Scientist: The target is a NUDIX family hydrolase from Cyclobacteriaceae, or possibly one domain of it: MEFDKLIKILKSGLEHPLPGKDAQLIMSPQPVDPKRFLTRESGSHRQGAVLIMLYPDQGQAFFPLIKRPVYEGAHSGQIALPGGKKEKEDPNLIHTALREASEEVGIVPETVEVLGTLTDLYISASNFLVTPVIGISHIKPDFVPEEKEVDRIIQTTIGQLTDPTFRKRKNLELSKNFSLDTPYFEVEKEMVWGATAMILGEFLQILENGKQI

The starting antibody Fv, numbered sequentially along each chain (H: for heavy, L: for light, no prefix for the target), is: VH: DVQLQESGPSLVKPSQTLSLTCSVTGDSVTRLSWSWIRKFPGNRLEYMGYVNPYLYLLYNPSLKSRISITRDTSKNQYYLDLNSVTTEDTATYYCANTLNGYWGQGTLVTVSA VL: DIVLTQSPATLSVTPGNSVSLSCRASQSFTNYLHWYQQKSHESPRLLIKFLNQLLSGIPSRFSGSGSGTDFTLSINSVETEDFGMYFCQQLSHRQYTFGGGTKLEIK

Here is the predicted structure of the unmutated complex.
Amino acid sequence: MEFDKLIKILKSGLEHPLPGKDAQLIMSPQPVDPKRFLTRESGSHRQGAVLIMLYPDQGQAFFPLIKRPVYEGAHSGQIALPGGKKEKEDPNLIHTALREASEEVGIVPETVEVLGTLTDLYISASNFLVTPVIGISHIKPDFVPEEKEVDRIIQTTIGQLTDPTFRKRKNLELSKNFSLDTPYFEVEKEMVWGATAMILGEFLQILENGKQI
Amino acid sequence: DVQLQESGPSLVKPSQTLSLTCSVTGDSVTRLSWSWIRKFPGNRLEYMGYVNPYLYLLYNPSLKSRISITRDTSKNQYYLDLNSVTTEDTATYYCANTLNGYWGQGTLVTVSA
Amino acid sequence: DIVLTQSPATLSVTPGNSVSLSCRASQSFTNYLHWYQQKSHESPRLLIKFLNQLLSGIPSRFSGSGSGTDFTLSINSVETEDFGMYFCQQLSHRQYTFGGGTKLEIK
């Protein structure tokens, strides 16, 4: 998709009410555990932020995803948006998203125009509330992956998310007695699922809303 | 049009704190990133740091232990504090938004006993 | 740290001639380079941002180019108002640094 056209569509879509949880759930693993969404614990959840940062390359729109390094443990090798945990020194979650993106992929926060935030996503397994941040850069970043957190950076297009031949489902065995049936996006033969796919699902719906005049 | 104006002392004694104010007109101090840059005798420029609209701070690592950049939205101003100055901090100090090309006139600060 | 080395330190030119000013980086980057002009008793003036984007109001005789570690500011047909100091600045690799400058003076 042409970058200037995408930006107009995105800004228009963000003038509508956010699509919210319903749009996120389209990309949710199944079965959805209804008790996960009952995490009305006394507001002691952990806070984090991720960044969807759109940028041009030869007039086409991209955004970065990262592949986490492979290691012994959960979430090894997963595909994520740049982002991380809110630190004590962060004055807000937009700052968290920009700081983590700068640390992980080398973006220059001064060059990022923040357009807003998307619907918070609660992750009951880790007690995290994640705020997605949407921003744009009018120039392609000089990406510098942080070796401990990033195996590689994937320069992703909107078409890679919208093409039905790359929207798939898979049964994931997460432990000996626990598996999920999950939708995912296939991007450069990588599986984008879980929280990242749910966030991108809302993002795609915002773009659809922005195409309406 | 956006205009920037530095103000503060022209003479500071060694070991004291150098404090400068930048007054911004024509735009809100909360909308753009705002920098401090200094020019030493001999025409060497040094980027000192900036604050962005979301309070992200970047400081030159060589100054990180001594520098503070803050802003006041009610006065539409931002500030530089540089602690424990020496004669090597003698320079012309500029406030700026470099990406849009907005610069103050600069203020010469001499550090001398 | 990224070090920017500008050469020559001084460049003497007759008005009407064309010149090129060099900025060489200790590490490679692509787009995050700015060029400034500073005349005596004036503030720095941004000429070019992000390698080759000319700011509004800057004459088209100025242009920027380069890649990797080698970057150039070109001035076609130098005019008398062009004399002064020229600085490159980079803002890549989580750092902001300036070059040492080139003085452009009348021959």

Colleague: All structures and binding changes here come from a model's predictions for each variant, not from measurements.

Scientist: What happens with L:Thr30Asn and L:Tyr32Ala in CDR-L1?

Colleague: Predicted affinity is much lower. In the starting template, L:Thr30 hydrogen-bonds to Asp142 through both backbone and side chain, while L:Tyr32 rests against Val108 and Ile139. Alanine removes the ring covering those hydrophobic residues, but the variant has no reliable pose, and either substitution could be responsible.

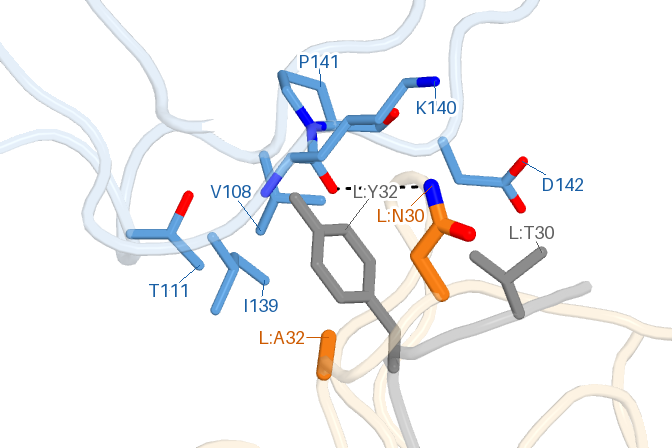
L:Thr30Asn and L:Tyr32Ala near Val108, Ile139 and Asp142, with old side chains gray, new ones orange and target residues blue. Throughout, dashed lines are the polar contacts of just the one model drawn; the text follows the consensus of the predictions, so the two can differ.

Scientist: And H:Leu99Asn, in CDR-H3?

Colleague: The predicted effect is strongly negative. H:Leu99 lies against Glu110, and with asparagine the model cannot place the antibody with confidence. A glutamate has a nonpolar stem as well as a charged tip, so leucine may offer packing that a small amide cannot.

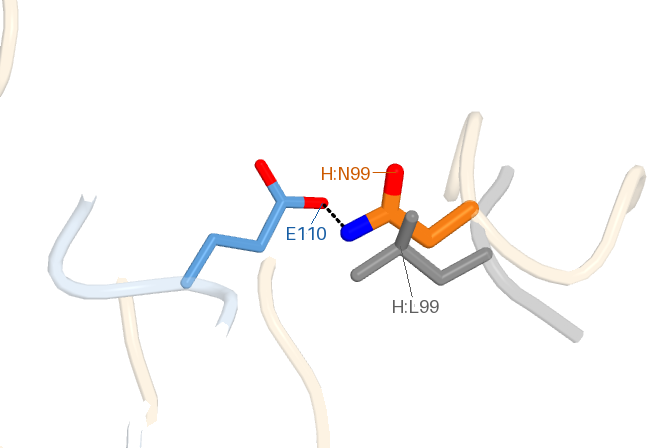
H:Leu99Asn beside Glu110.

Scientist: How does H:Tyr50Arg in CDR-H2 fare?

Colleague: It gives lower predicted affinity. H:Tyr50 also touches Glu110, so arginine might seem a natural partner, yet no dependable pose emerges to show a salt bridge. This position may suit an uncharged side chain better.

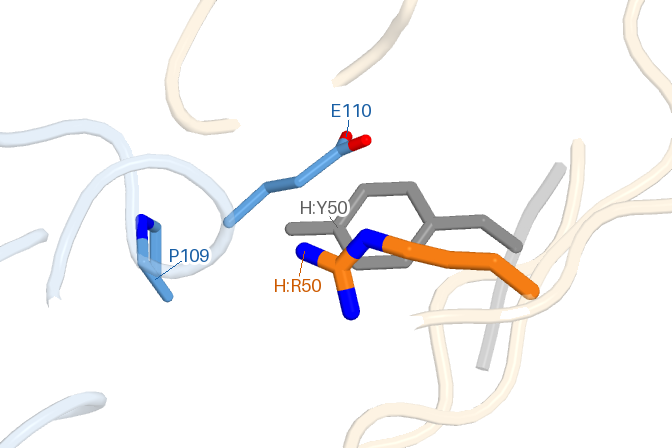
H:Tyr50Arg near Pro109 and Glu110.

Scientist: What about L:Thr30Glu?

Colleague: Predicted affinity is much higher, and this design becomes the template. Glutamate loses threonine's side-chain hydrogen bond to Asp142 but keeps the backbone one. Around it, L:Phe29 now meets Asp142, L:Asn31 bonds to the backbone of Lys140, and the L:Tyr32 backbone bonds to Asp142. An acid beside an acid is an unlikely attraction, so I infer that CDR-L1 as a whole sits better against this target loop.

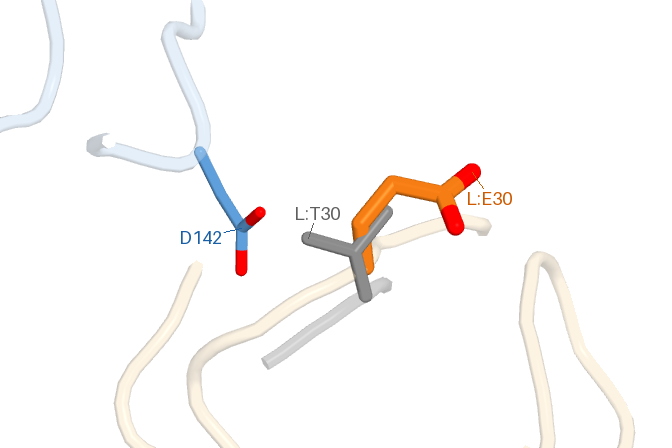
L:Thr30Glu beside Asp142.

Scientist: Suppose we combine H:Tyr56Pro in CDR-H2 with L:Arg94Glu in CDR-L3.

Colleague: That has a large negative predicted effect. H:Tyr56 lies across His95, Arg99 and Pro109, while L:Arg94 hydrogen-bonds to the backbones of Ser102, Glu103 and Val144. Proline removes the aromatic surface, and glutamate cannot donate those bonds and brings negative charge toward Glu103. Either could matter, and the variant's pose is too uncertain to say more.

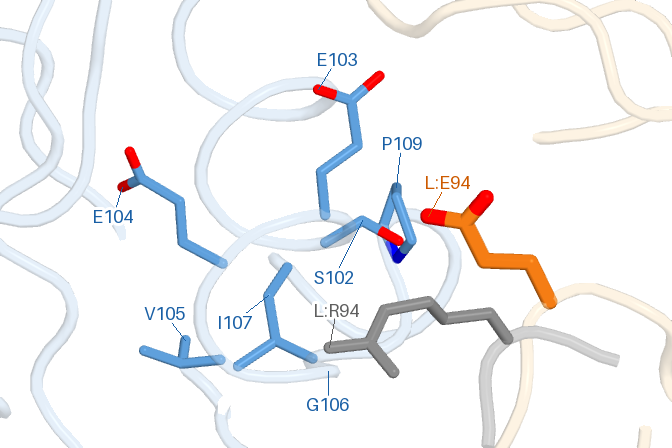
L:Arg94Glu laid onto the template's pose, near Ser102, Glu103 and Glu104.

Scientist: What do H:Leu99Ala and L:Phe29Leu do together?

Colleague: They leave predicted affinity far lower, without a trustworthy pose. Both shrink a side chain that touches the target, H:Leu99 at Glu110 and L:Phe29 at Asp142. That fits a need for nonpolar bulk at H:99, though this pair does not isolate it.

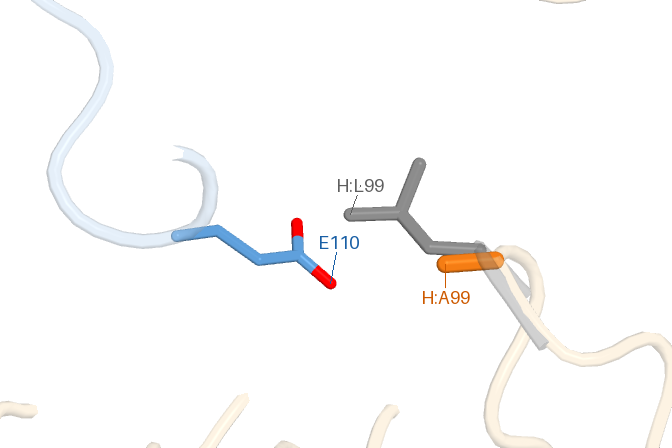
H:Leu99Ala laid onto the template's pose, beside Glu110.

Scientist: And L:Arg94Leu alone?

Colleague: The predicted effect is again strongly negative, and the antibody finds no convincing placement. Leucine could supply some packing against Glu103, but it cannot replace arginine's hydrogen bonds. Ser102 and Glu103 lie near the end of a helix, where free backbone carbonyls tend to welcome a positively charged donor, which may be why arginine suits this spot.

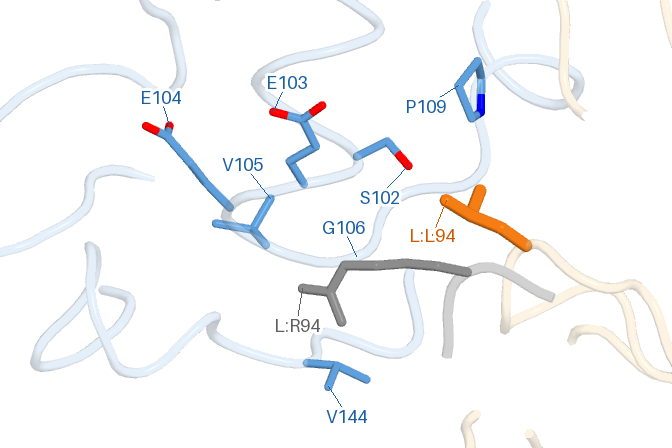
L:Arg94Leu laid onto the template's pose, near Ser102, Glu103 and Val144.

Scientist: How about L:Ser92Tyr with L:Tyr96Val, both in CDR-L3?

Colleague: Predicted affinity is a great deal lower. L:Ser92 only grazes Asp142 and Val144, whereas L:Tyr96 contacts Val108 and hydrogen-bonds to Glu110. Valine cannot make that bond, and a tyrosine at L:92 might crowd the target. With no settled pose, both remain conjectures.

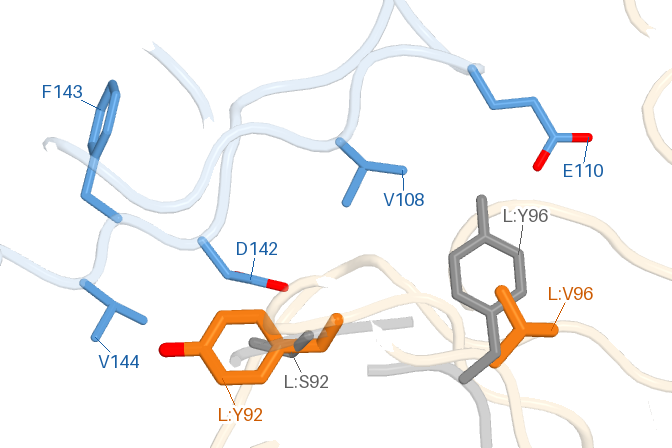
L:Ser92Tyr and L:Tyr96Val near Val108, Glu110, Asp142 and Val144.

Scientist: What comes of L:Glu30Asn?

Colleague: A large negative predicted effect, with no credible pose. L:Glu30 bonds to Asp142 through its backbone, which asparagine could also do, so the contacts do not explain the result. It does suggest that asparagine may have contributed to the loss when paired with L:Tyr32Ala.

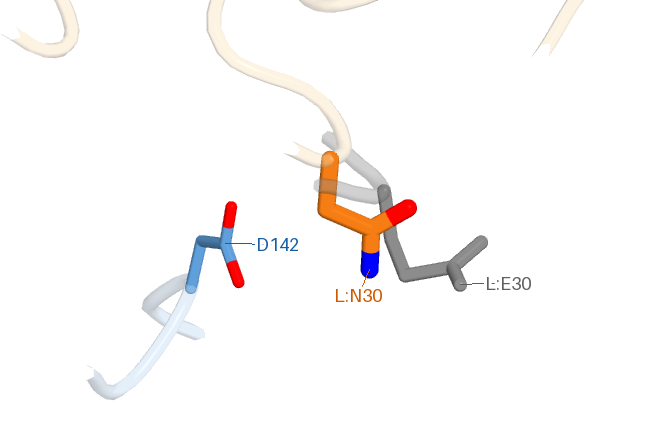
L:Glu30Asn beside Asp142.

Scientist: What if CDR-H2 takes H:Tyr50Ile and H:Leu58Tyr?

Colleague: Predicted affinity is higher, and both substitutions enter the template. Isoleucine still leans on Glu110, though it gives up the hydrogen bond that tyrosine makes to that residue's backbone in the previous template. Neither residue at H:58 holds a steady target contact. H:Tyr54 picks up Leu98, while H:Ser33 loses its packing on Glu110 and L:Tyr96 its packing on Val108. So H:50 can do without an aromatic ring, but neither substitution can take the credit alone.

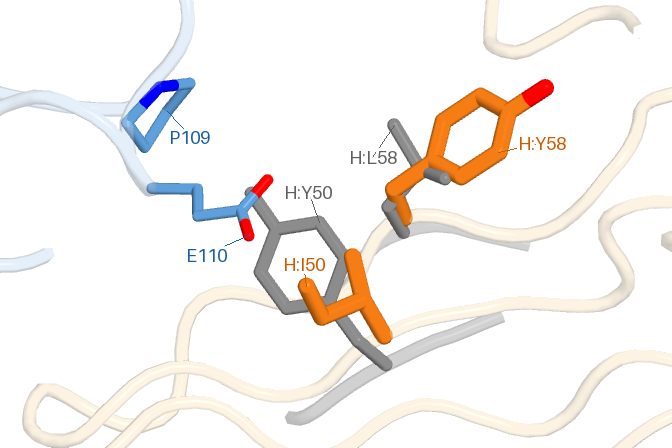
H:Tyr50Ile and H:Leu58Tyr, with Pro109 and Glu110.

Scientist: And H:Leu57Thr in CDR-H2 with L:Leu33Phe in CDR-L1?

Colleague: The predicted effect is positive, so this pair is carried forward too. H:57 only brushes His95 before and after, and L:33 has no lasting target contact. Their neighbors change instead: the H:Tyr54 backbone bonds to Asn92, L:Tyr32 bonds to the Val108 backbone, and L:Tyr96 settles against Glu110. Meanwhile H:Tyr54 leaves Leu98, and L:Asn31 loses a hydrogen bond to Asp142. One or both substitutions may act indirectly by adjusting the loops.

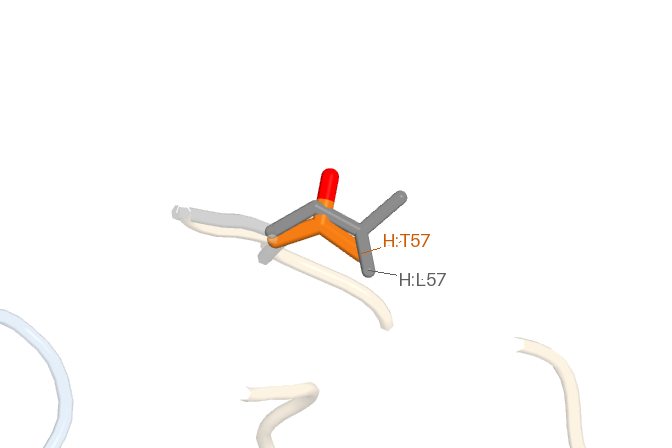
H:Leu57Thr, with no target residue near enough to be drawn.

Scientist: What does H:Tyr56Pro do by itself?

Colleague: Predicted affinity is lower. Tyrosine spans His95, Arg99 and Pro109, while proline keeps no steady hold on the target. H:Tyr54 trades Asn92 and Ile94 for His95, and H:Ile50 leaves Glu110. H:Ser33 gains hydrogen bonds to Glu110, apparently too little compensation. The missing ring and proline's constrained backbone could both unsettle CDR-H2.

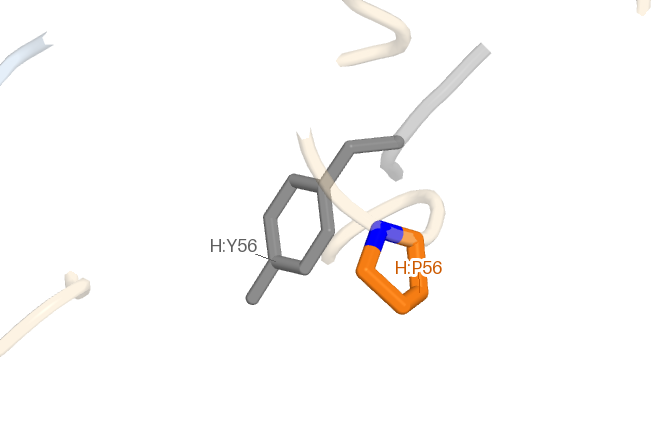
H:Tyr56Pro with the old binder laid onto the new pose, and no target residue close enough to show.

Scientist: And H:Tyr56Arg together with L:Ser92Asn?

Colleague: Here predicted affinity is far lower. The pose shifts, and arginine forms salt bridges with Glu87 and Glu103 but sits close to the like charge of Arg99. Tyrosine's packing is gone, and H:Ile50 and H:Tyr54 lose the same contacts as with proline. L:Asn92 just skims Val144, where serine also reaches Asp142. The blame cannot be divided, but new salt bridges clearly do not guarantee a better prediction.

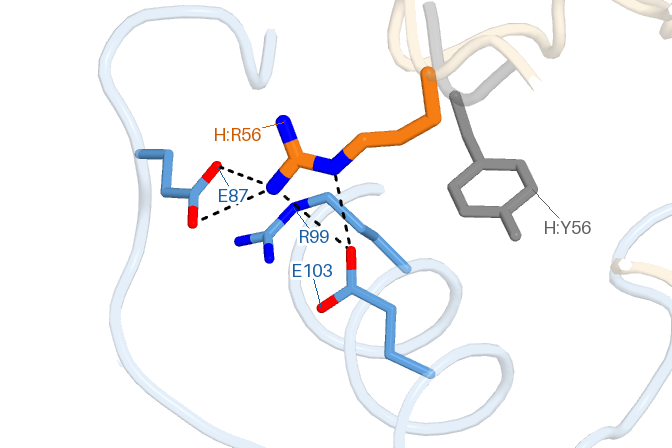
H:Tyr56Arg near Glu87, Arg99 and Glu103, with the old binder laid onto the new pose.

Scientist: How does L:Tyr96Arg compare?

Colleague: Predicted affinity is essentially unchanged, and the template keeps tyrosine. A salt bridge to Glu110 replaces tyrosine's hydrogen bond and packing there. L:His93 gains contact with Gly106, but H:Leu99 loses Glu110, L:Phe29 loses Asp142, and L:Arg94 loses its bond to Ser102. These seem to cancel out. Both tyrosine and arginine can donate a hydrogen bond to Glu110, unlike the valine seen earlier.

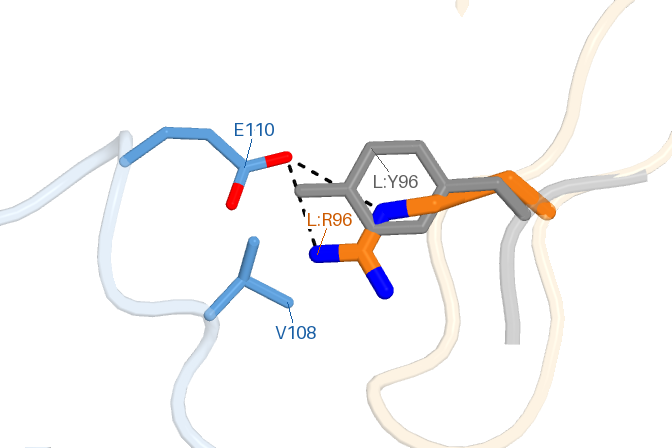
L:Tyr96Arg near Val108 and Glu110.

Scientist: What about H:Tyr54Arg and H:Thr57Ile?

Colleague: Their predicted effect is heavily negative, and the pose becomes unreliable. H:Tyr54 nestles against Ile94 and Val114, with its backbone bonded to Asn92, while H:Thr57 scarcely reaches His95. A charged group probably suits that hydrophobic patch poorly, though the isoleucine may also contribute.

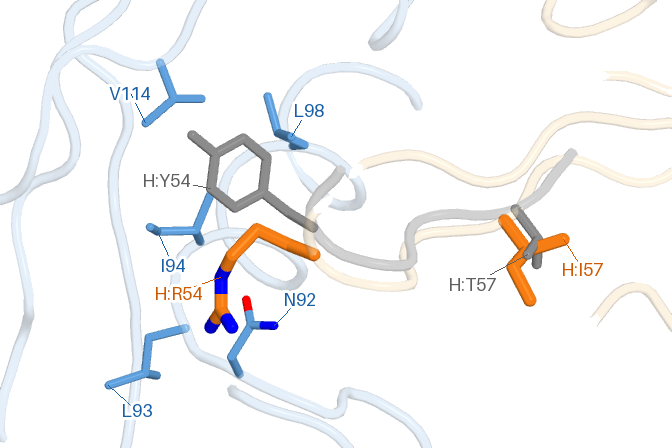
H:Tyr54Arg and H:Thr57Ile laid onto the template's pose, near Asn92, Ile94, Leu98 and Val114.

Scientist: And H:Ser33Ala in CDR-H1 with L:Arg94Gln?

Colleague: The pair gives lower predicted affinity. Serine and alanine alike make only glancing contact with Glu110. Glutamine, shorter than arginine and neutral, merely brushes Ser102 and Glu103, losing the bonds to their backbones and the hold on Val144. H:Tyr54 gains Leu98. Given the leucine result, losing arginine is the likelier cause, though it is not isolated here.

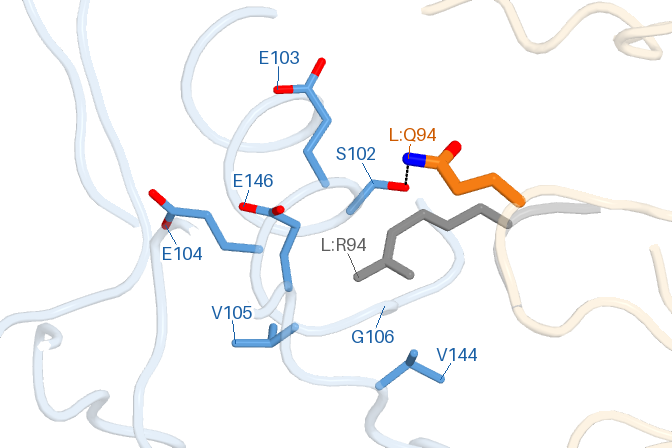
L:Arg94Gln near Ser102, Glu103 and Val144.

Scientist: What does H:Asn52Asp in CDR-H2 do?

Colleague: The predicted effect is neutral, so asparagine stays. Both side chains sit at the fringe of Leu98 and Pro109. H:Tyr54 adds a backbone hydrogen bond to His95 and packing against Leu98, while L:Tyr96 stops packing against Glu110. With so little direct contact, H:52 seems able to tolerate the charge.

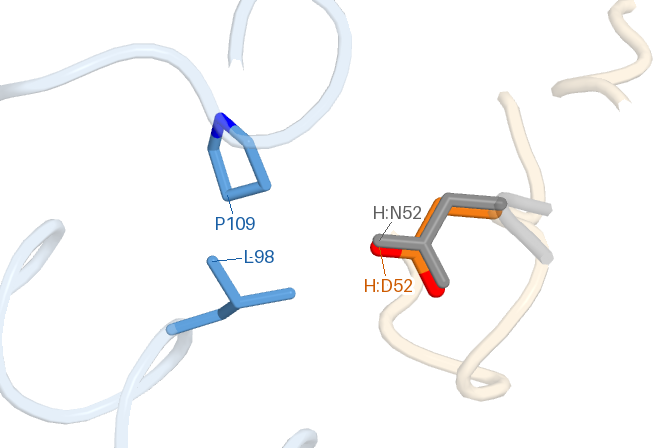
H:Asn52Asp near Leu98 and Pro109.

Scientist: Which design comes out best overall?

Colleague: The one carrying L:Thr30Glu, H:Tyr50Ile, H:Leu58Tyr, H:Leu57Thr and L:Leu33Phe. Its predicted affinity is much higher than the starting antibody's, and its interface is modelled with confidence.

Its sequence is: VH: DVQLQESGPSLVKPSQTLSLTCSVTGDSVTRLSWSWIRKFPGNRLEYMGIVNPYLYTYYNPSLKSRISITRDTSKNQYYLDLNSVTTEDTATYYCANTLNGYWGQGTLVTVSA VL: DIVLTQSPATLSVTPGNSVSLSCRASQSFENYFHWYQQKSHESPRLLIKFLNQLLSGIPSRFSGSGSGTDFTLSINSVETEDFGMYFCQQLSHRQYTFGGGTKLEIK

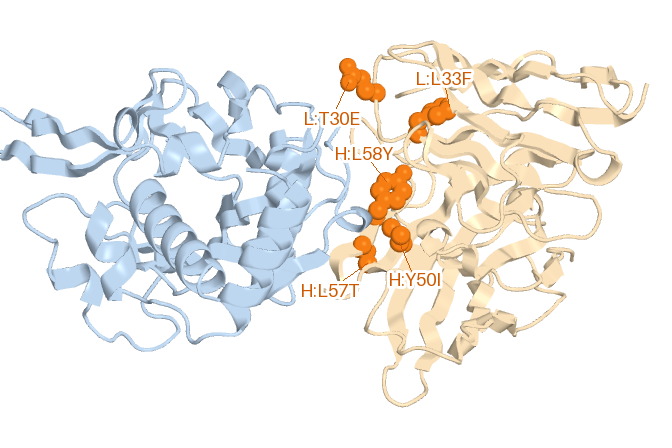
The whole final complex, with the target pale blue, the binder pale orange and side chains that differ from the start as orange spheres.

Scientist: So what does this target want from a binder?

Colleague: The predictions favor aromatic side chains at H:54, against Ile94 and Val114, and at H:56, across His95, Arg99 and Pro109. Around Glu110 they favor leucine at H:99, an uncharged packing residue at H:50, and a long hydrogen-bond donor, tyrosine or arginine, at L:96. Arginine is preferred at L:94, reaching the backbones of Ser102, Glu103 and Val144. In CDR-L1, glutamate at L:30 accompanies a closer fit to the Asp142 loop, with L:Tyr32 covering Val108.

Single substitutions argue against asparagine at L:30 or H:99, arginine at H:50, proline at H:56 and leucine at L:94. The evidence for keeping H:Tyr54 and L:Tyr32 is weaker because it comes from pairs. Positions with little direct contact are worth varying, but avoid trading existing packing and backbone hydrogen bonds for a salt bridge just because the target is acidic.